# A nanobody against a DUF3081 protein

The target was a DUF3081 domain-containing protein from Enterobacterales, and the site was a short strand with its neighbouring loops.

Target sequence: MAKNELLNQLISMNLPNGSYSIDCDKNESLCFMHDGFLWVVFYSERGQKTEPEYFSNEEDACDAFFLRLKKMLNIK

Starting nanobody: EVQLVESGGGVVQPGGSLRLSCAASGFTSRYKIDYWYRQAAGIERELIAAILFDGDTKYVDSVKGRFTISRDNSENTMYLQMNSLRAEDTGLYYCARLNLERTGPTFYPYATESWGQGTLVTVSS

Computed backbone of the complex, before any changes:
């Protein structure tokens, strides 16, 4: 999915604030970031990236982020 | 295991140039990102330049146009060419490498970034 489509879905699902973060490393949340070369999806914990996954394509990163967030929050 | 060793630091006058080297040994992935960081006294280590496995580069604004990151894959070495040096460029310079494995569309790190011990650059008149 495109990034704007992802953002719209996240807002419409009324998820807990602080469960995820877009374009910012936020402690105790699933983060979606771009470092200028690759997109990265990771859980931020105590200043560390947990199980980071990198993507060369934004849509693949968005899909992975959404699936991982739903799994983390036990959402079907 | 990856080991990184920086060299080429020294004392230089304002407006001068230095070329830093970072020699890597041990495991090297075809998919890697190489970085230069610096740390001035009393300040957190800051990323200043990066080079992706396809050769694309990124710089922070404070060094853009003055510093050039490059890599020689045949010698497993990366470089930082520093021109027009200023007093505020003084600090300990570190190289770092992140080795990635590709599975389908996803890149996974083999381990956390590997770091060198640093090389000191002093810009003083």
């Amino acid at each position: 999915m495109a990034k704007n489509e992802l953002l719209n879905q996240l807002i419409s699902m009324n998820l807990p604030n602080g469960s995820y973060s877009i374009d910012c490393d936020k402690n105790e949340s699933l983060c979606f970031m771009h470092d200028g070369f690759l997109w990265v999806v990771f859980y931020s914990e105590r200043g560390q990236k947990t199980e980071p996954e990198y993507f060369s394509n934004e849509e693949d990163a968005c899909d992975a982020f959404f699936l991982r967030l739903k799994k983390m929050l036990n959402i079907k | 295991e990856v080991q990184l060793v920086e060299s080429g630091g020294g004392v230089v006058q304002p407006g001068g140039s230095l070329r830093l080297s970072c020699a890597a040994s041990g495991f090297t992935s075809r998919y890697k990102i190489d970085y230069w960081y610096r740390q001035a006294a009393g300040i957190e280590r800051e990323l200043i330049a990066a080079i992706l496995f396809d050769g694309d580069t990124k710089y922070v604004d404070s060094v853009k146009g003055r510093f050039t990151i490059s890599r020689d894959n045949s010698e497993n070495t990366m470089y930082l060419q520093m021109n027009s040096l200023r007093a505020e460029d003084t600090g300990l310079y570190y190289c770092a490498r992140l080795n990635l494995e590709r599975t389908g569309p996803t890149f996974y790190p083999y381990a956390t970034e590997s770091w060198g011990q640093g090389t000191l650059v002093t810009v003083s008149s």

Residues are numbered sequentially along each chain, without an antibody numbering scheme. At the start, the nanobody's binding loops CDR1 and CDR2 met a target loop carrying Gly36, Phe37 and Leu38, while CDR3 lay along the target strand from Glu53 to Phe55.

All structures and outcomes here were computed, and none was tested by experiment. Each mutant was made from, and compared with, the baseline, meaning the best design up to that point.

## CDR2 and the target loop

Leu52Val shortened a binder side chain that rested against target Phe37 and Leu38. Computed binding held level, and leucine stayed. Valine reached only Phe37, suggesting that the Leu38 contact contributed little from this position.

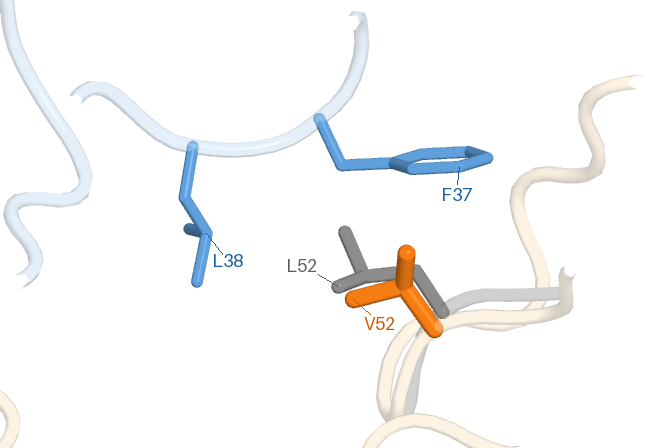
Leu52Val beside target Phe37 and Leu38, with the old side chain gray, the new one orange and target residues blue. Dashes in these pictures mark polar contacts in a single prediction; only those that persist from model to model count as bonds in the text.

Lys58Tyr replaced a binder lysine lying across target Gly36 and Phe37. Computed binding hardly moved, so the baseline stood. Tyrosine met the same residues, its ring perhaps doing the job of lysine's hydrocarbon stem.

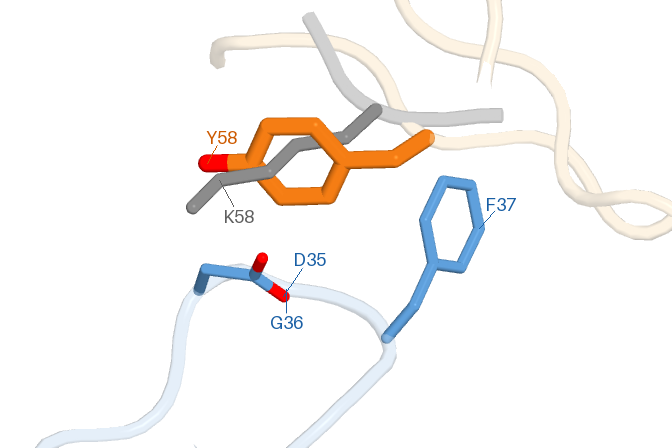
Lys58Tyr with target Asp35, Gly36 and Phe37.

## Around CDR3 and the target strand

Binder Phe107 leaned on target Tyr54, and their backbones shared a hydrogen bond. With Phe107Leu, computed binding went up, and this mutant became the baseline. Leucine preserved both interactions and also reached target Leu38, so a branched side chain may have fitted between strand and loop better than a flat ring.

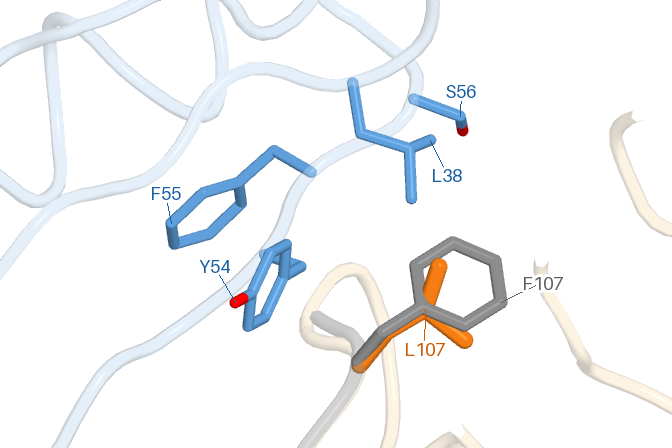
Phe107Leu with target Leu38, Tyr54, Phe55 and Ser56.

Ile33Val + Leu52Ser + Leu107Lys altered every binding loop. In the baseline, Ile33 touched target Phe37, Leu52 touched Phe37 and Leu38, and Leu107 bridged Leu38 and Tyr54. Computed binding fell sharply, and the nanobody could not be placed reliably. Smaller or more polar side chains probably eroded the hydrophobic contact, though no single change could be blamed.

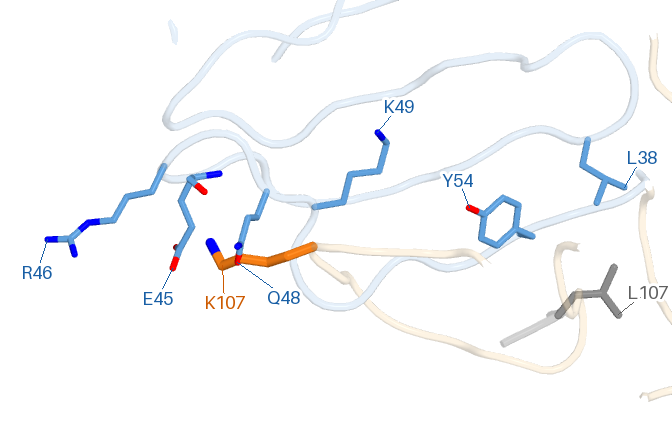
Leu107Lys laid onto the baseline's pose, with nearby target residues including Leu38 and Tyr54.

Tyr110Leu changed a binder residue with no consistent target contact. Computed binding went down. Leucine made no lasting contact either, but binder Ile33 lost touch with target Phe37, hinting that the tyrosine helped position the loops.

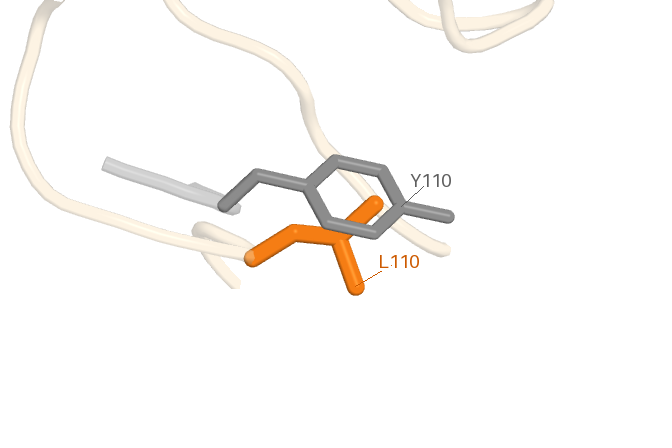
Tyr110Leu, with no target residue close enough to draw.

Binder Arg102 only grazed target Ser56 before the change Arg102Asn. The drop in computed binding was large, leaving no dependable placement. So faint a contact did not explain the loss; arginine may have supported the shape of CDR3.

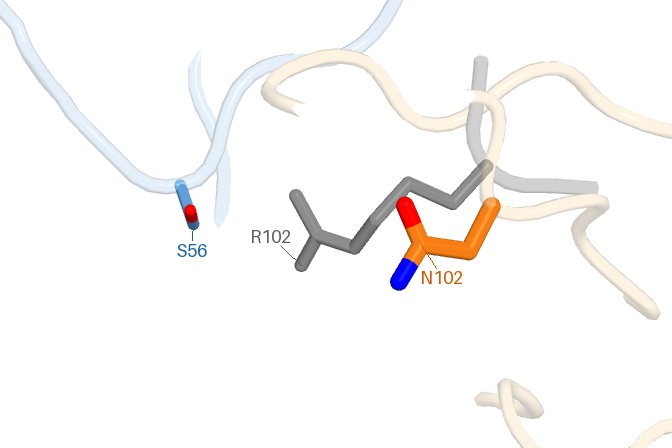
Arg102Asn laid onto the baseline's pose, near target Ser56.

## CDR2 and CDR3 across the site

Phe53Trp + Lys58Leu + Pro109Lys came next. Binder Phe53 had no regular target partner, Lys58 lay on target Gly36 and Phe37, and Pro109 sat against target Pro52 and Tyr54. Computed binding rose substantially, and all three changes entered the baseline.

Trp53 reached target Leu38, Leu58 kept lysine's partners, and Lys109 only brushed target Pro52 and Glu53. Binder Thr106 left target Glu53, gaining a backbone hydrogen bond with Ser56, contact with Asn57 and a hydrogen bond to Asp60. Binder Leu52 and Pro105 lost target Leu38 and Asp60, respectively. Added hydrophobic surface and a resettled CDR3 were both plausible causes, but the changes were not tested separately.

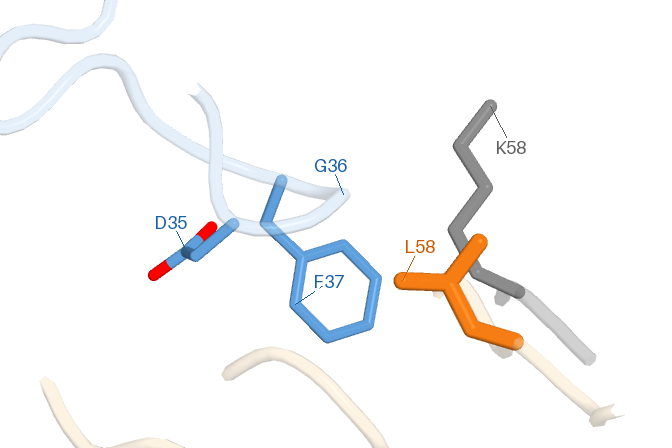
Lys58Leu with target Asp35, Gly36 and Phe37.

Thr57Leu replaced a binder residue at the fringe of target Phe37. It lowered computed binding. Leucine remained just as peripheral, so contacts offered no explanation, although threonine's preference for an extended backbone might have mattered.

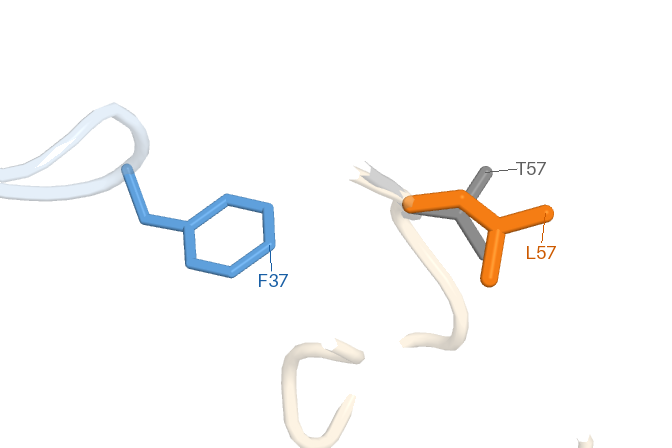
Thr57Leu near target Phe37.

Binder Ile51 also skimmed target Phe37. After Ile51Met, computed binding was about the same, and isoleucine was retained. Methionine's contact was equally light, consistent with a position contributing little directly.

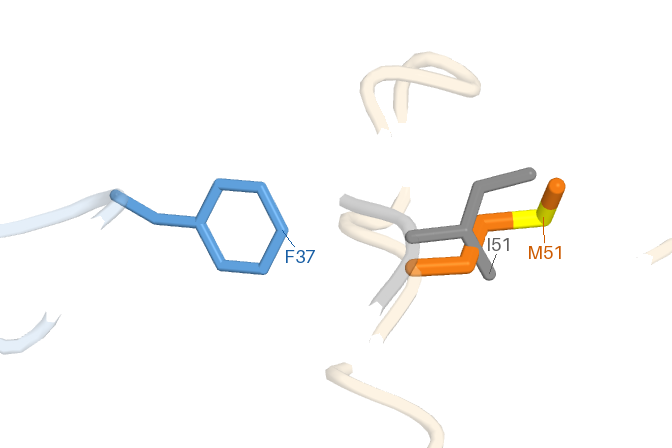
Ile51Met near target Phe37.

Leu100Met exchanged a CDR3 leucine that pressed against target Tyr54. Computed binding increased, making this the baseline. Methionine touched target Leu38 as well as Tyr54, and binder Ala111 gained contact with Tyr54. The longer, flexible chain probably spanned the space between strand and loop more easily.

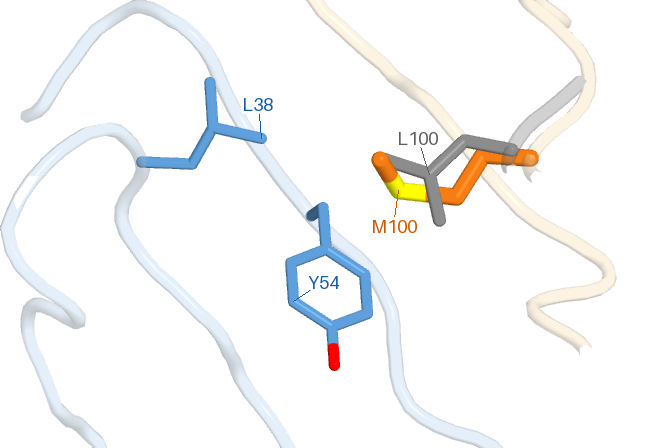
Leu100Met with target Leu38 and Tyr54.

Asp56Lys reversed the charge of a binder residue alongside target Phe37. Computed binding was essentially unchanged, and aspartate remained. Lysine met the same ring, suggesting that the sign of the charge mattered little here.

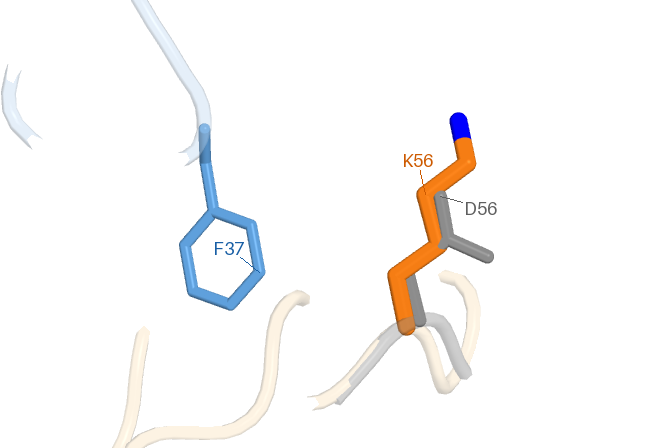
Asp56Lys beside target Phe37.

Leu52Asp introduced a charge where the binder's leucine now touched only target Phe37. This time computed binding declined. Aspartate still contacted the ring, but taking a carboxylate out of water is costly. Given the earlier tolerance of valine, nonpolar character seemed more important here than size.

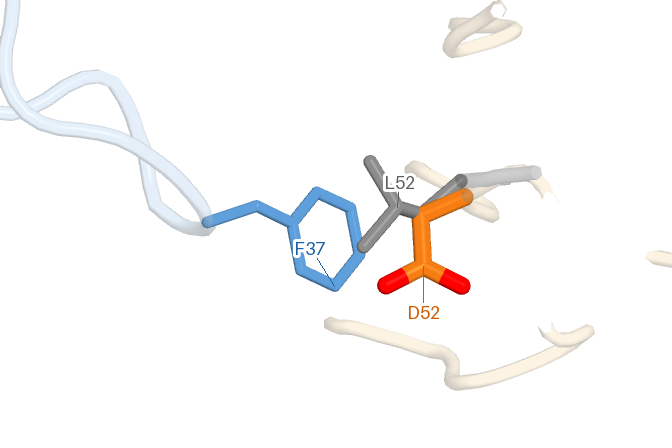
Leu52Asp beside target Phe37.

## CDR1, CDR2 and the backbone pairing

Tyr35Asp + Leu58Asn + Tyr108Pro spanned the interface. Binder Tyr35 lightly touched target Asp35, and Leu58 covered target Gly36 and Phe37. By now it was binder Tyr108 that lay against target Tyr54 and shared its backbone hydrogen bond. Computed binding went down steeply, with no trustworthy arrangement of the complex. Proline cannot donate a backbone hydrogen bond, aspartate might repel target Asp35, and asparagine is polar, so any of them could have contributed.

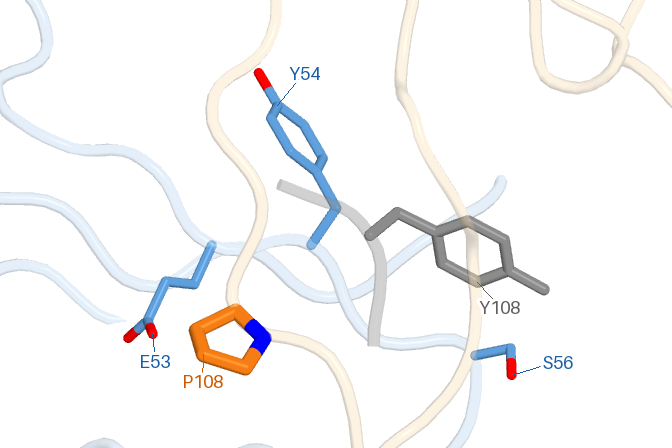
Tyr108Pro laid onto the baseline's pose, with target Glu53, Tyr54 and Ser56.

Leu58Trp + Tyr108Phe + Lys109Asn again changed the binder's partners for target Gly36, Phe37 and Tyr54, along with the lysine bordering target Pro52 and Glu53. A large fall in computed binding followed, and the placement became uncertain. Tryptophan's bulk, the missing tyrosine hydroxyl or the lost positive charge might have been responsible.

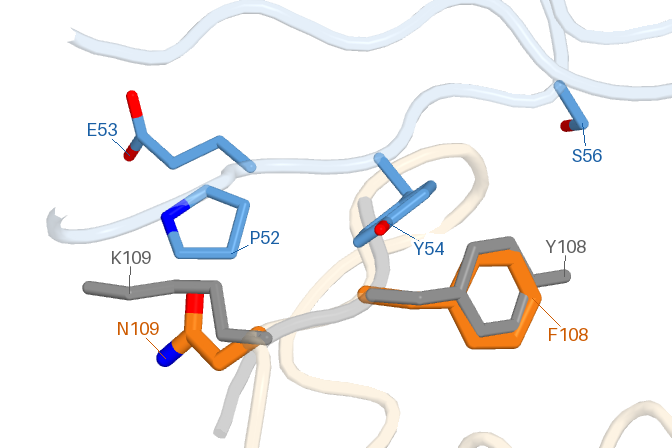
Tyr108Phe + Lys109Asn with target Pro52, Glu53, Tyr54 and Ser56.

Tyr35Phe removed the hydroxyl from the binder tyrosine at the edge of target Asp35. Computed binding dropped far below the baseline. Phenylalanine had no persistent target contact. The lost touch seemed too slight to explain this, so the hydroxyl may have helped organize the binder's own surface.

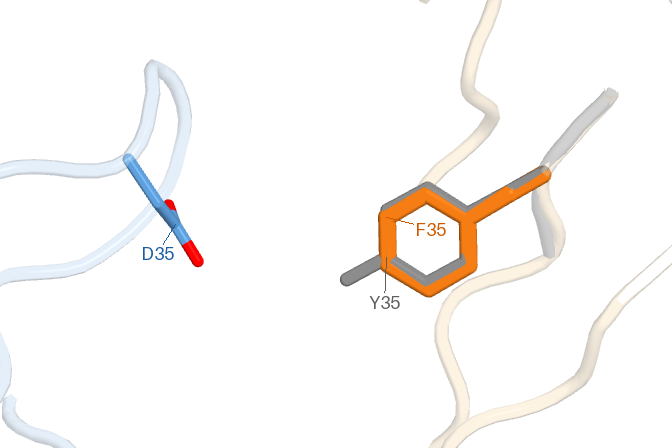
Binder Tyr35Phe near target Asp35.

Trp53Tyr + Thr57Met + Tyr108His replaced binder residues that, respectively, contacted target Leu38, skirted Phe37 and paired with Tyr54. Computed binding was much lower, and no reliable complex emerged. Smaller rings may have covered the target less well, but position 57 had also proved sensitive on its own.

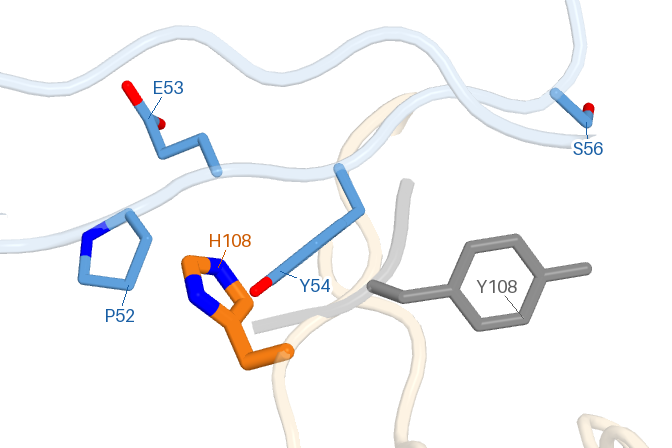
Tyr108His with target Pro52, Glu53, Tyr54 and Ser56.

Ile33Gln put an amide where the binder's isoleucine met target Phe37. It sent computed binding sharply down, leaving the nanobody's position unresolved. A flexible polar chain was probably a poor substitute for a compact hydrophobic one against that ring.

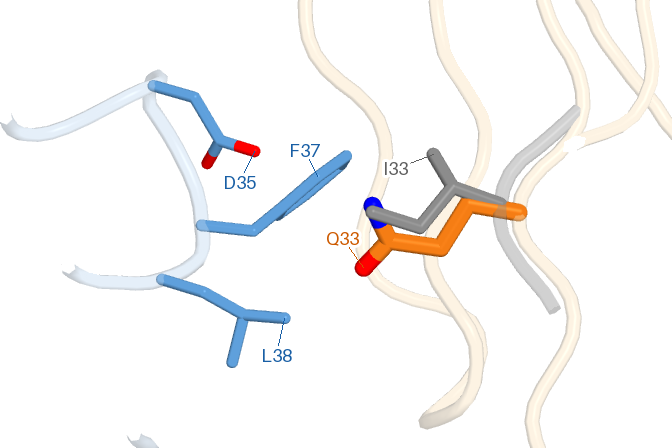
Ile33Gln laid onto the baseline's pose, with target Asp35, Phe37 and Leu38.

## The whole interface

The best design carried Phe53Trp + Lys58Leu + Leu100Met + Phe107Leu + Pro109Lys. Its computed binding was far above that of the start, and its interface was predicted with confidence.

Final nanobody: EVQLVESGGGVVQPGGSLRLSCAASGFTSRYKIDYWYRQAAGIERELIAAILWDGDTLYVDSVKGRFTISRDNSENTMYLQMNSLRAEDTGLYYCARLNMERTGPTLYKYATESWGQGTLVTVSS

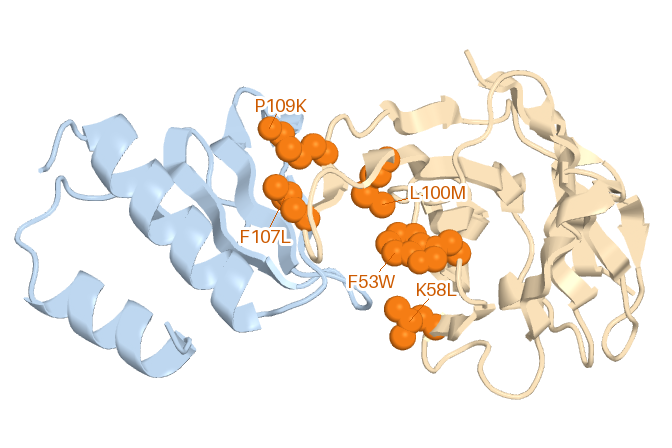
The final complex, with the target pale blue, the binder pale orange and side chains that differ from the start as orange spheres.

The predictions favored hydrophobic cover for target Phe37, Leu38 and Tyr54. Binder Ile33, Ala50, Leu52 and Leu58 surrounded Phe37, while neighbouring position 56 accepted either charge. The large ring of binder Trp53 met Leu38, binder Leu98 and Ala111 met Tyr54, and a flexible methionine at 100 bridged those two target residues.

Along the strand, the favored design combined backbone pairing with side-chain contact. Binder Tyr108 paired with target Tyr54, and binder Thr106 hydrogen-bonded to target Ser56 and Asp60. Between them, the aliphatic Leu107 ended up against target Glu53 and Phe55.

The predictions argued against polar replacements at binder positions 33 and 52 and, less certainly, against altering Tyr108, which was changed only in combinations. They also favored keeping binder Tyr35, Thr57, Arg102 and Tyr110, where substitutions lowered computed binding despite little or no direct contact with the target.